Interviewer: The target is a ubiquitin-like domain-containing protein from Prymnesiales, possibly one domain of it: MSGEDAAAPSDYLRVKRKRTTIFLYAELASDTVHDLRAKVNLITKVPTTDIRFFIDIAGEIALDEHKTLADQKIESDAILYMIYKKEGLEEWEEIDLDSKGAVEGEPQIG

The starting nanobody, numbered sequentially: QVQLVESGGSLVQPGGSLRLSCAASGRTSGIPAMGWFRQAPGKEREFVAAIRWSDGSTNYADSAKGRFTLSRDNTKNTVYLQMNSLKPDDTAVYYCAAEVLYTRGGVQILEDYWGQGTQVTVSS

Modelled complex:
């Protein structure tokens, strides 16, 4: 039992982009959008300045940069829609999921 | 990384039957679910049927219930869609889809993969 990290976070987000879903653990009461970008950068190596999140599939409601996830009512298992800035351009991707949970329901964590 | 190959699409008469196959290859060690979608010309892609690998449970769109049966080959990453009592409205390109679960840097990632599609045409 020694060597264990701090208690593994039980809260996570489903970060969706194109055909990919990342089950990203988050501390909802303290993490902000900046923290989420840093976590995605560690996984994907996409620069944090090139990452944007939306709450809705239409890409109309972005996360508030100055609130924690909990302060803006993001709960565990919530879906966030993620897009990248197109490389070398001042243009962002459009939200374009290859599937709506292409195969039966949402995958489960834990 | 994962390739899905559909087969079995054909021209059939109304009331006929057809069996579609989809085989997954490549890095397939974690496929929690596979299924079928279809897209008719000028329409959005719609869900048809899916099977969860962990317990074999199936789920069908209302348009497929009672006529289509999804099954799997446990020794292969292959699913079959048996389509009976076909109607002209079933005419579409049928796409196989799979979810693939893997871990990168301690984080679970799910990717959706799609086949290139197989044409089913129901016409006399």
């Amino acid at each position: 039992m020694s060597g264990e990290d701090a208690a593994a976070p039980s809260d996570y987000l489903r970060v969706k982009r194109k055909r990919t879903t990342i089950f990203l653990y988050a501390e909802l009461a303290s993490d902000t959008v900046h923290d989420l970008r840093a976590k995605v950068n560690l996984i994907t190596k996409v620069p944090t300045t090139d990452i944007r999140f939306f709450i809705d599939i239409a890409g109309e409601i972005a996360l508030d940069e100055h609130k924690t996830l909990a302060d803006q009512k993001i709960e565990s298992d919530a879906i966030l829609y993620m897009i990248y800035k197109k490389e070398g351009l001042e243009e962002w991707e459009e939200i374009d999921l290859d599937s709506k949970g292409a195969v039966e329901g949402e995958p489960q964590i834990g | 990384q994962v390739q899905l190959v559909e087969s079995g699409g054909s021209l059939v008469q109304p009331g006929g039957s057809l069996r579609l196959s989809c085989a997954a290859s490549g890095r397939t060690s974690g496929i929690p679910a596979m299924g079928w979608f279809r897209q008719a010309p000028g329409k959005e892609r719609e869900f048809v049927a899916a099977i969860r690998w962990s317990d074999g449970s199936t789920n069908y769109a209302d348009s497929a219930k009672g006529r289509f049966t999804l099954s799997r080959d446990n020794t292969k990453n292959t699913v079959y869609l048996q389509m009976n009592s076909l109607k002209p409205d079933d005419t579409a390109v049928y796409y196989c889809a799979a979810e693939v679960l893997y871990t990168r840097g301690g984080v679970q990632i799910l990717e959706d993969y799609w086949g290139q599609g197989t044409q089913v045409t129901v016409s006399s």

Designer: Every structure and binding effect here is predicted by computation, not measured in a laboratory.

Interviewer: Is the binder substitution pair R52->K/L110->A a predicted gain? R52 in CDR2 has no steady contact. L110 in CDR3 shares a backbone hydrogen bond with target T21 and rests against target F23 and P107.

Designer: No, predicted binding is about neutral, so the starting design remains the reference. K52 also lacks steady contact. A110 loses the packing but keeps the hydrogen bond, which may matter more.

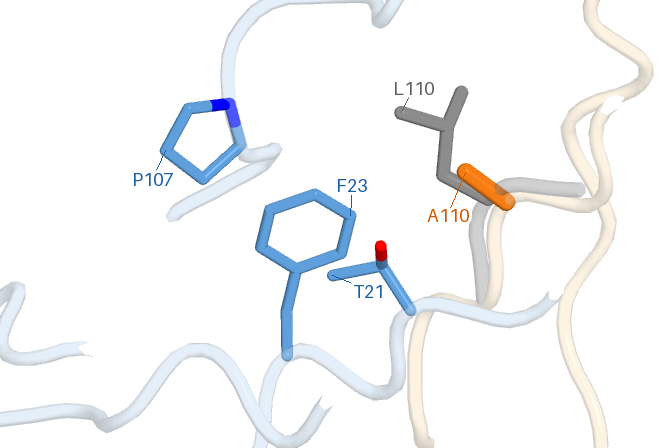
L110->A beside target T21, F23 and P107, with the old side chain gray, the new orange and target residues blue. Here and below, any dashes link polar atoms that lie close in one sampled model; the text goes by what most predictions agree on, which may be fewer bonds.

Interviewer: Tell me what A33->K/L110->V does to affinity. A33 in CDR1 touches target V103, and L110 is again beside target T21, F23 and P107.

Designer: It leaves predicted affinity about unchanged. The pose shifts, K33 meets target I109, and V110 keeps the backbone bond and target F23. Binder I109 gains target I22 while binder E99 loses target V103, so the changes may cancel.

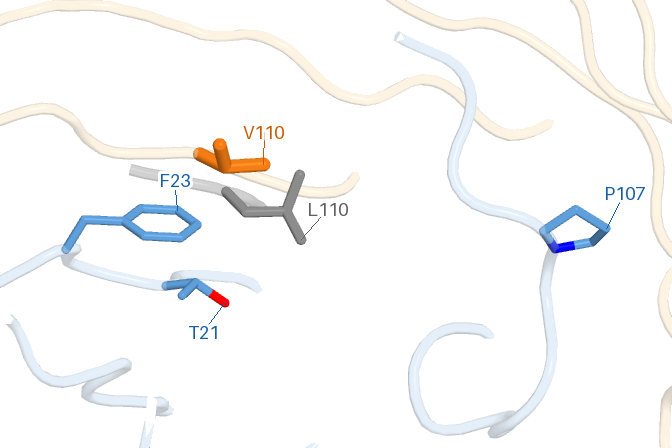
L110->V with target T21, F23 and P107.

Interviewer: I only have budget for improvements. Does R104->K/I109->R qualify? In CDR3, R104 lies against target I43 and hydrogen-bonds to its backbone, while I109 grazes target T20 through F23 and I43.

Designer: It doesn't; predicted binding falls sharply, with no reliable pose. Lysine may reproduce arginine's bond poorly, or a charge at 109 may clash with the nearby isoleucines.

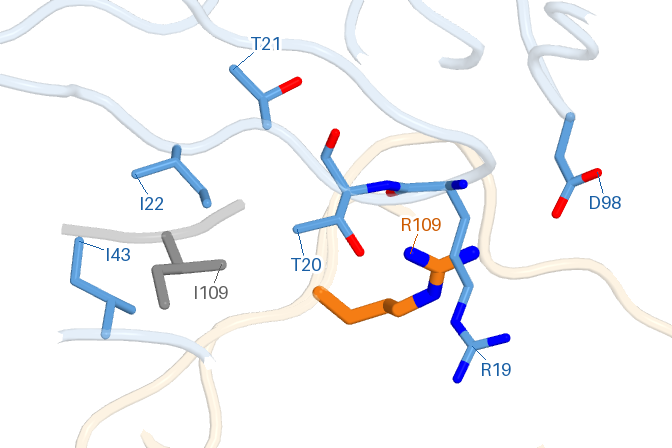
I109->R, laid onto the reference pose, near target T20, T21, I22 and I43.

Interviewer: Should L110->H/E111->A count as a gain? L110 contacts target T21, F23 and P107, and its neighbor E111 leans on target T20.

Designer: No, it is a large predicted loss, and the complex is uncertain. Adjacent residues change along a target strand, so a polar ring at 110 or the missing glutamate could be responsible.

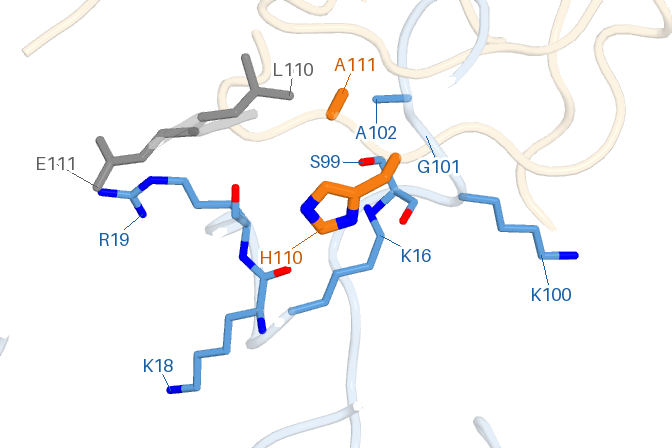
L110->H/E111->A, laid onto the reference pose, with target K18, R19 and S99 through A102.

Interviewer: What does M34->I/E111->L do to affinity? M34 in CDR1 brushes target V103, and E111 touches target T20.

Designer: It lowers predicted affinity greatly, leaving no trustworthy pose. Both variants lacking E111 fare badly, suggesting its carboxylate suits this polar spot, though neither isolates it.

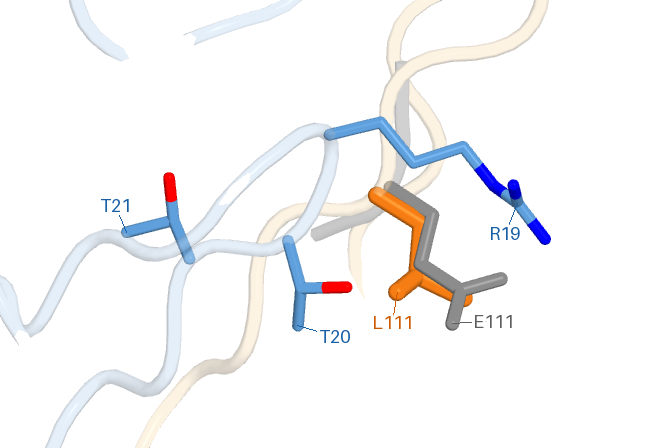
E111->L, laid onto the reference pose, with target R19, T20 and T21.

Interviewer: Does A50->L/D112->H make the budget? A50 in CDR2 touches target V103 and E104. D112 in CDR3 bonds backbone to backbone with target R19 and touches target S99 and A102.

Designer: It doesn't; predicted binding is essentially flat. In a shifted pose, L50 meets target I109 and H112 retains only the backbone bond. Binder E111 gains target R19 as binder E99 loses target V103. Preserved backbone pairing may cushion the rearrangement.

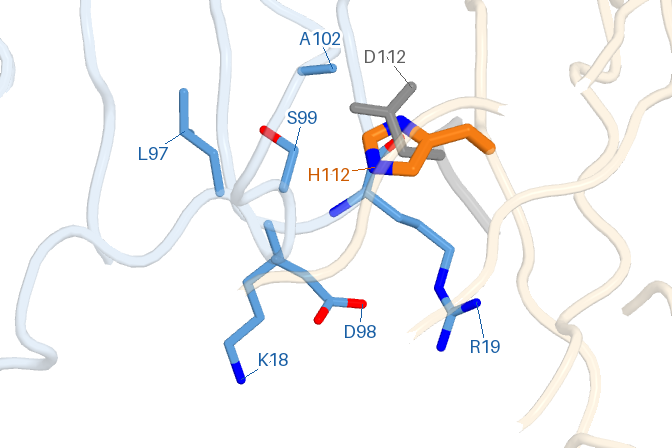
D112->H near target R19, S99 and A102.

Interviewer: Is A33->S/Y113->K a gain-of-binding variant? A33 sits against target V103, and Y113 in CDR3 only skims target R19.

Designer: No, it loses predicted binding. The pose moves and neither new residue holds a contact. Binder W114 reaches target R19, but binder D112 leaves target A102. Lost nonpolar contact, or a lysine near the target's arginine, might explain it.

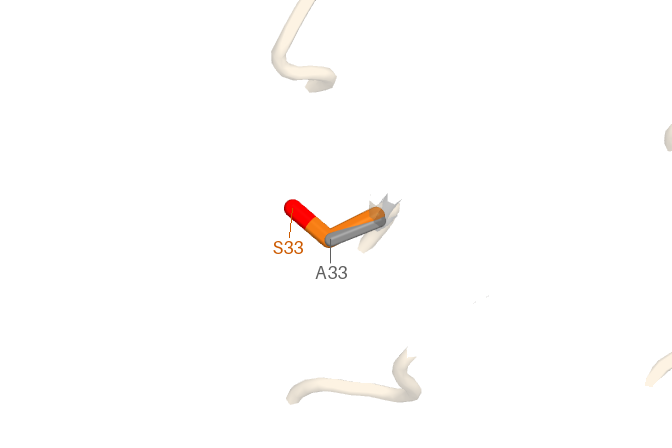
A33->S, with the old binder laid onto the new pose and no target residue close enough to draw.

Interviewer: Tell me how P32->V/I51->T affects affinity. Neither P32 in CDR1 nor I51 in CDR2 steadily touches the target.

Designer: It raises predicted affinity, and this variant becomes the reference. Neither new residue makes steady contact, so their contacts don't explain the gain. An effect on loop shape is possible.

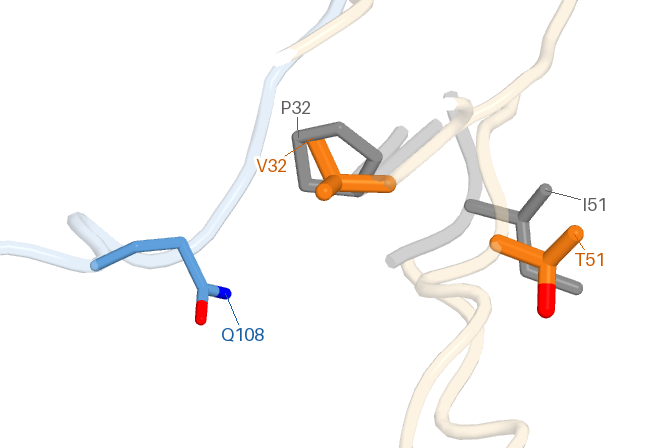
P32->V/I51->T with target Q108.

Interviewer: Would R52->K/Q108->V earn a place in the budget? R52 now forms a salt bridge with target E106. Binder Q108 in CDR3 has a backbone bond with target F23 and touches target F23 and I109.

Designer: It wouldn't; predicted binding goes down. K52 trades the bridge for contact with target G110, and V108 keeps only target F23. As the pose shifts, binder A33, F37 and E99 meet target I109, and F37 loses target A102. The new packing apparently doesn't repay the losses.

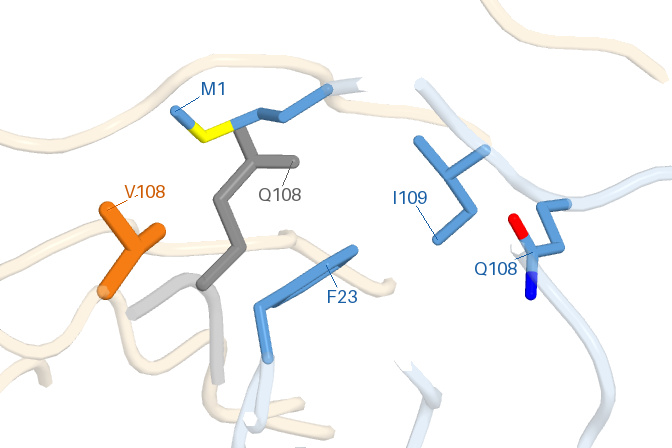
Q108->V with target F23, Q108 and I109.

Interviewer: Should G35->S/L110->Y be considered a gain? G35 in CDR1 just reaches target V103. L110 bonds to target T21 and lies against target F23.

Designer: No, predicted binding drops steeply, without a dependable pose. Both variants with a ring at 110 fare badly, whereas alanine and valine are tolerated, hinting at limited room. Serine could also crowd the space glycine leaves.

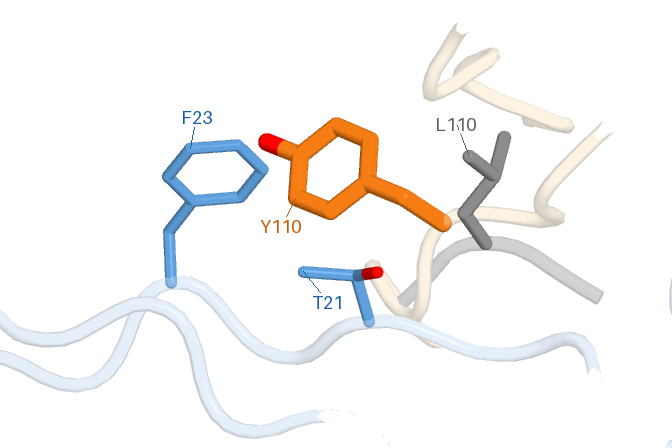
L110->Y with target T21 and F23.

Interviewer: What happens to affinity with R52->S/L101->P? R52 pairs with target E106, and L101 in CDR3 has no steady partner.

Designer: Predicted affinity is much lower, and no convincing pose emerges. Serine cannot form the salt bridge, and proline restricts the backbone and may distort CDR3. Their effects can't be separated.

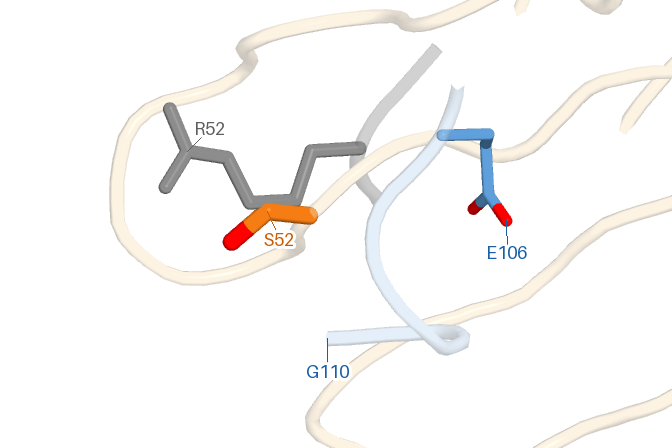
R52->S with target E106 and G110.

Interviewer: Does Q108->N/D112->W qualify as an improvement? Binder Q108 touches target F23 and I109, and the two residues make backbone bonds with target F23 and R19, respectively.

Designer: It doesn't; predicted binding falls a long way. Both bonds survive, N108 loses its packing, and W112 presses against target R19, S99 and A102. Asparagine may be too short, or tryptophan ill suited to such polar surroundings.

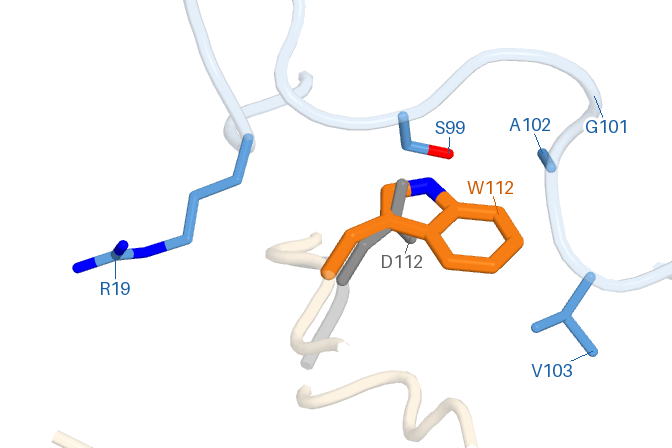
D112->W with target R19, S99 and A102.

Interviewer: Is E111->I/D112->N a gain? In this reference, E111 touches and hydrogen-bonds to target T20, while D112 pairs with target R19's backbone.

Designer: No, it is a heavy predicted loss, in a different pose. I111 lies against target I22. N112 pairs with target T21, hydrogen-bonds to target E106 and touches target F23 and I109. Removing both acids near target R19 may let the strand slip out of register.

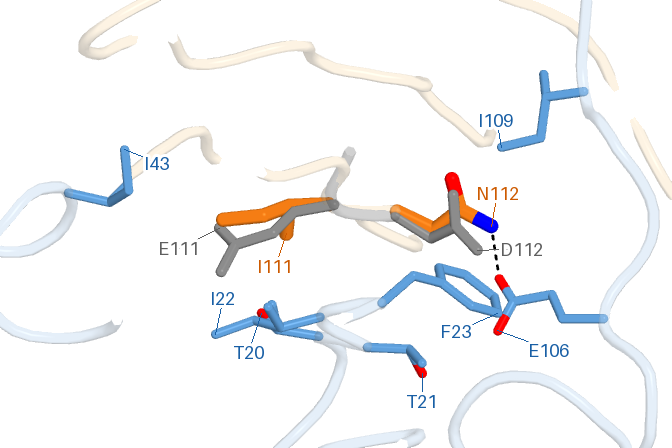
E111->I/D112->N, with the old binder laid onto the new pose, near target T20 through F23, E106 and I109.

Interviewer: Tell me the effect of A97->L/E99->I on affinity. Both CDR3 residues rest against target V103.

Designer: It lowers predicted affinity drastically, and the pose is unresolved. More hydrophobic bulk might seem to suit a valine, but these branched side chains may overfill its space or disturb the base of CDR3.

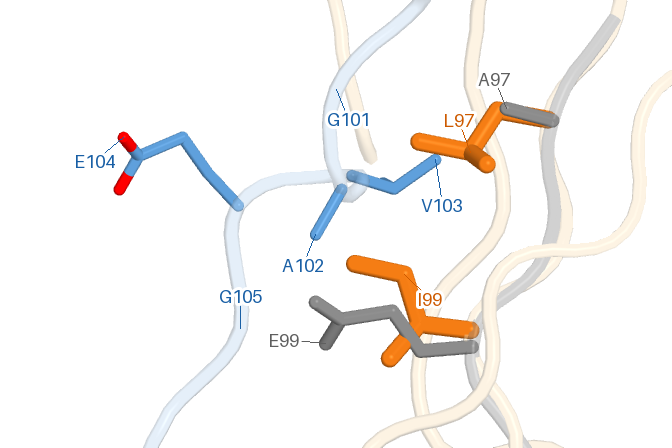
A97->L/E99->I, laid onto the reference pose, with target G101 through G105.

Interviewer: Is R52->K/Q108->K worth the budget? R52 bridges to target E106, and binder Q108 contacts target F23 and I109.

Designer: It isn't; predicted binding stays about level. The pose shifts, K52 touches target G110, K108 keeps its bond and packing with target F23, and binder A33 and A50 gain target I109. Only position 108 differs from R52->K/Q108->V, so lysine outdoes valine there, perhaps because it is long and flexible like glutamine.

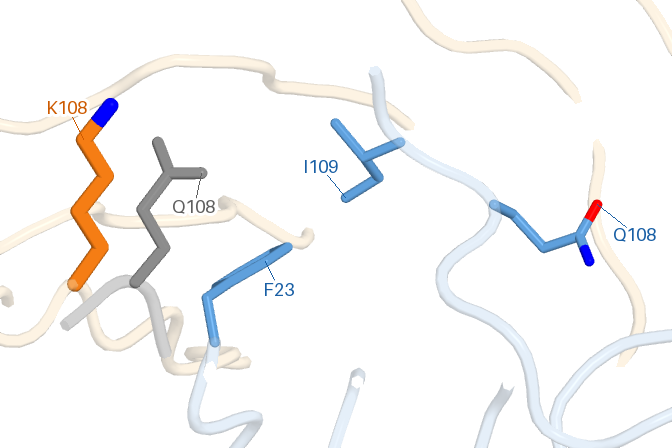
Q108->K with target F23, Q108 and I109.

Interviewer: Should G105->L/D112->E count as gaining binding? G105 in CDR3 has no steady contact, and D112 has its backbone bond with target R19.

Designer: Yes, it gains predicted binding and becomes the reference. In a shifted pose, L105 lightly touches target helix residues L42 and I43. E112 keeps the backbone bond, lies along target R19 and hydrogen-bonds to target S99. Glutamate plausibly adds reach while keeping the charge, though leucine may share the credit.

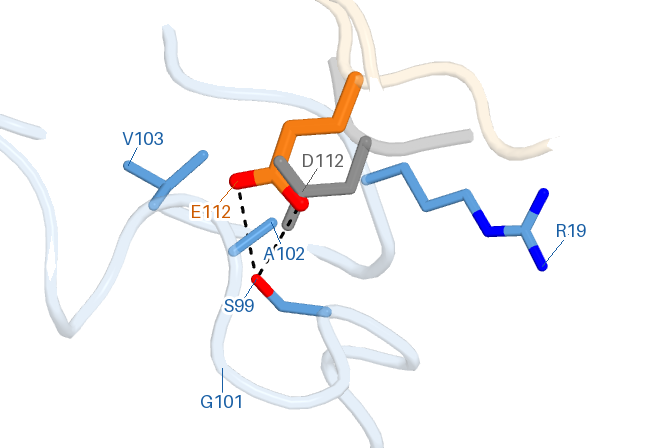
D112->E with target R19, S99 and A102.

Interviewer: What does R104->F/V107->L do to affinity? Both CDR3 residues touch target I43, and R104 also hydrogen-bonds to its backbone.

Designer: It lowers predicted affinity. The pose shifts, both new residues touch target I43, L107 adds target Y25, and binder Q108 regains target I109. Phenylalanine's ring cannot make arginine's hydrogen bond, which may outweigh the added packing.

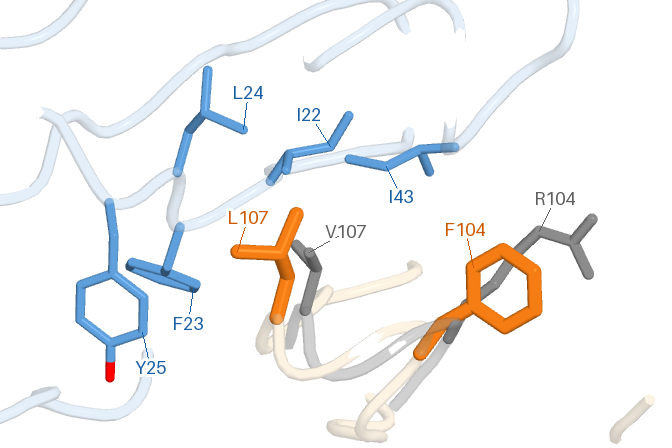
R104->F/V107->L with target F23, Y25 and I43.

Interviewer: Which design comes out best?

Designer: The one carrying P32->V/I51->T/G105->L/D112->E. It is predicted to bind far better than the start, with a confidently modelled interface: QVQLVESGGSLVQPGGSLRLSCAASGRTSGIVAMGWFRQAPGKEREFVAATRWSDGSTNYADSAKGRFTLSRDNTKNTVYLQMNSLKPDDTAVYYCAAEVLYTRLGVQILEEYWGQGTQVTVSS

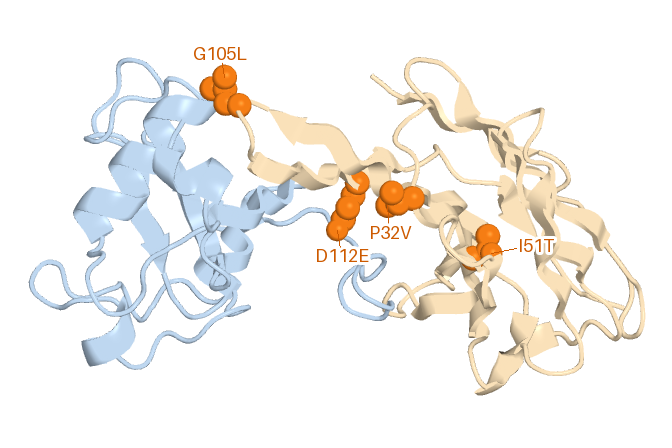
The whole final complex, with the target pale blue, the binder pale orange and side chains differing from the start as orange spheres.

Interviewer: What does this target want from a binder?

Designer: The predictions favor a CDR3 strand whose positions 108, 110 and 112 pair with the backbone of target F23, T21 and R19. They prefer a long, flexible side chain at 108, a modest aliphatic one at 110, and glutamates at 111 and 112 to bond with target T20 and S99. Binder R104 and V107 hold target I43, and binder I109 provides nonpolar contact with target I22.

The target's C-terminal stretch lies across the nanobody's face. Binder V32 meets target I109, binder R52 bonds to target Q108's backbone, binder E99 touches target V103, and framework F37, R45 and F47 contact target K100 through A102 and E106.

The predictions argue against replacing binder R104 or E111, putting rings at 110, tryptophan at 112 or proline at 101, and enlarging 97 alongside isoleucine at 99. Every substitution comes paired with another, so each single-position preference remains an inference.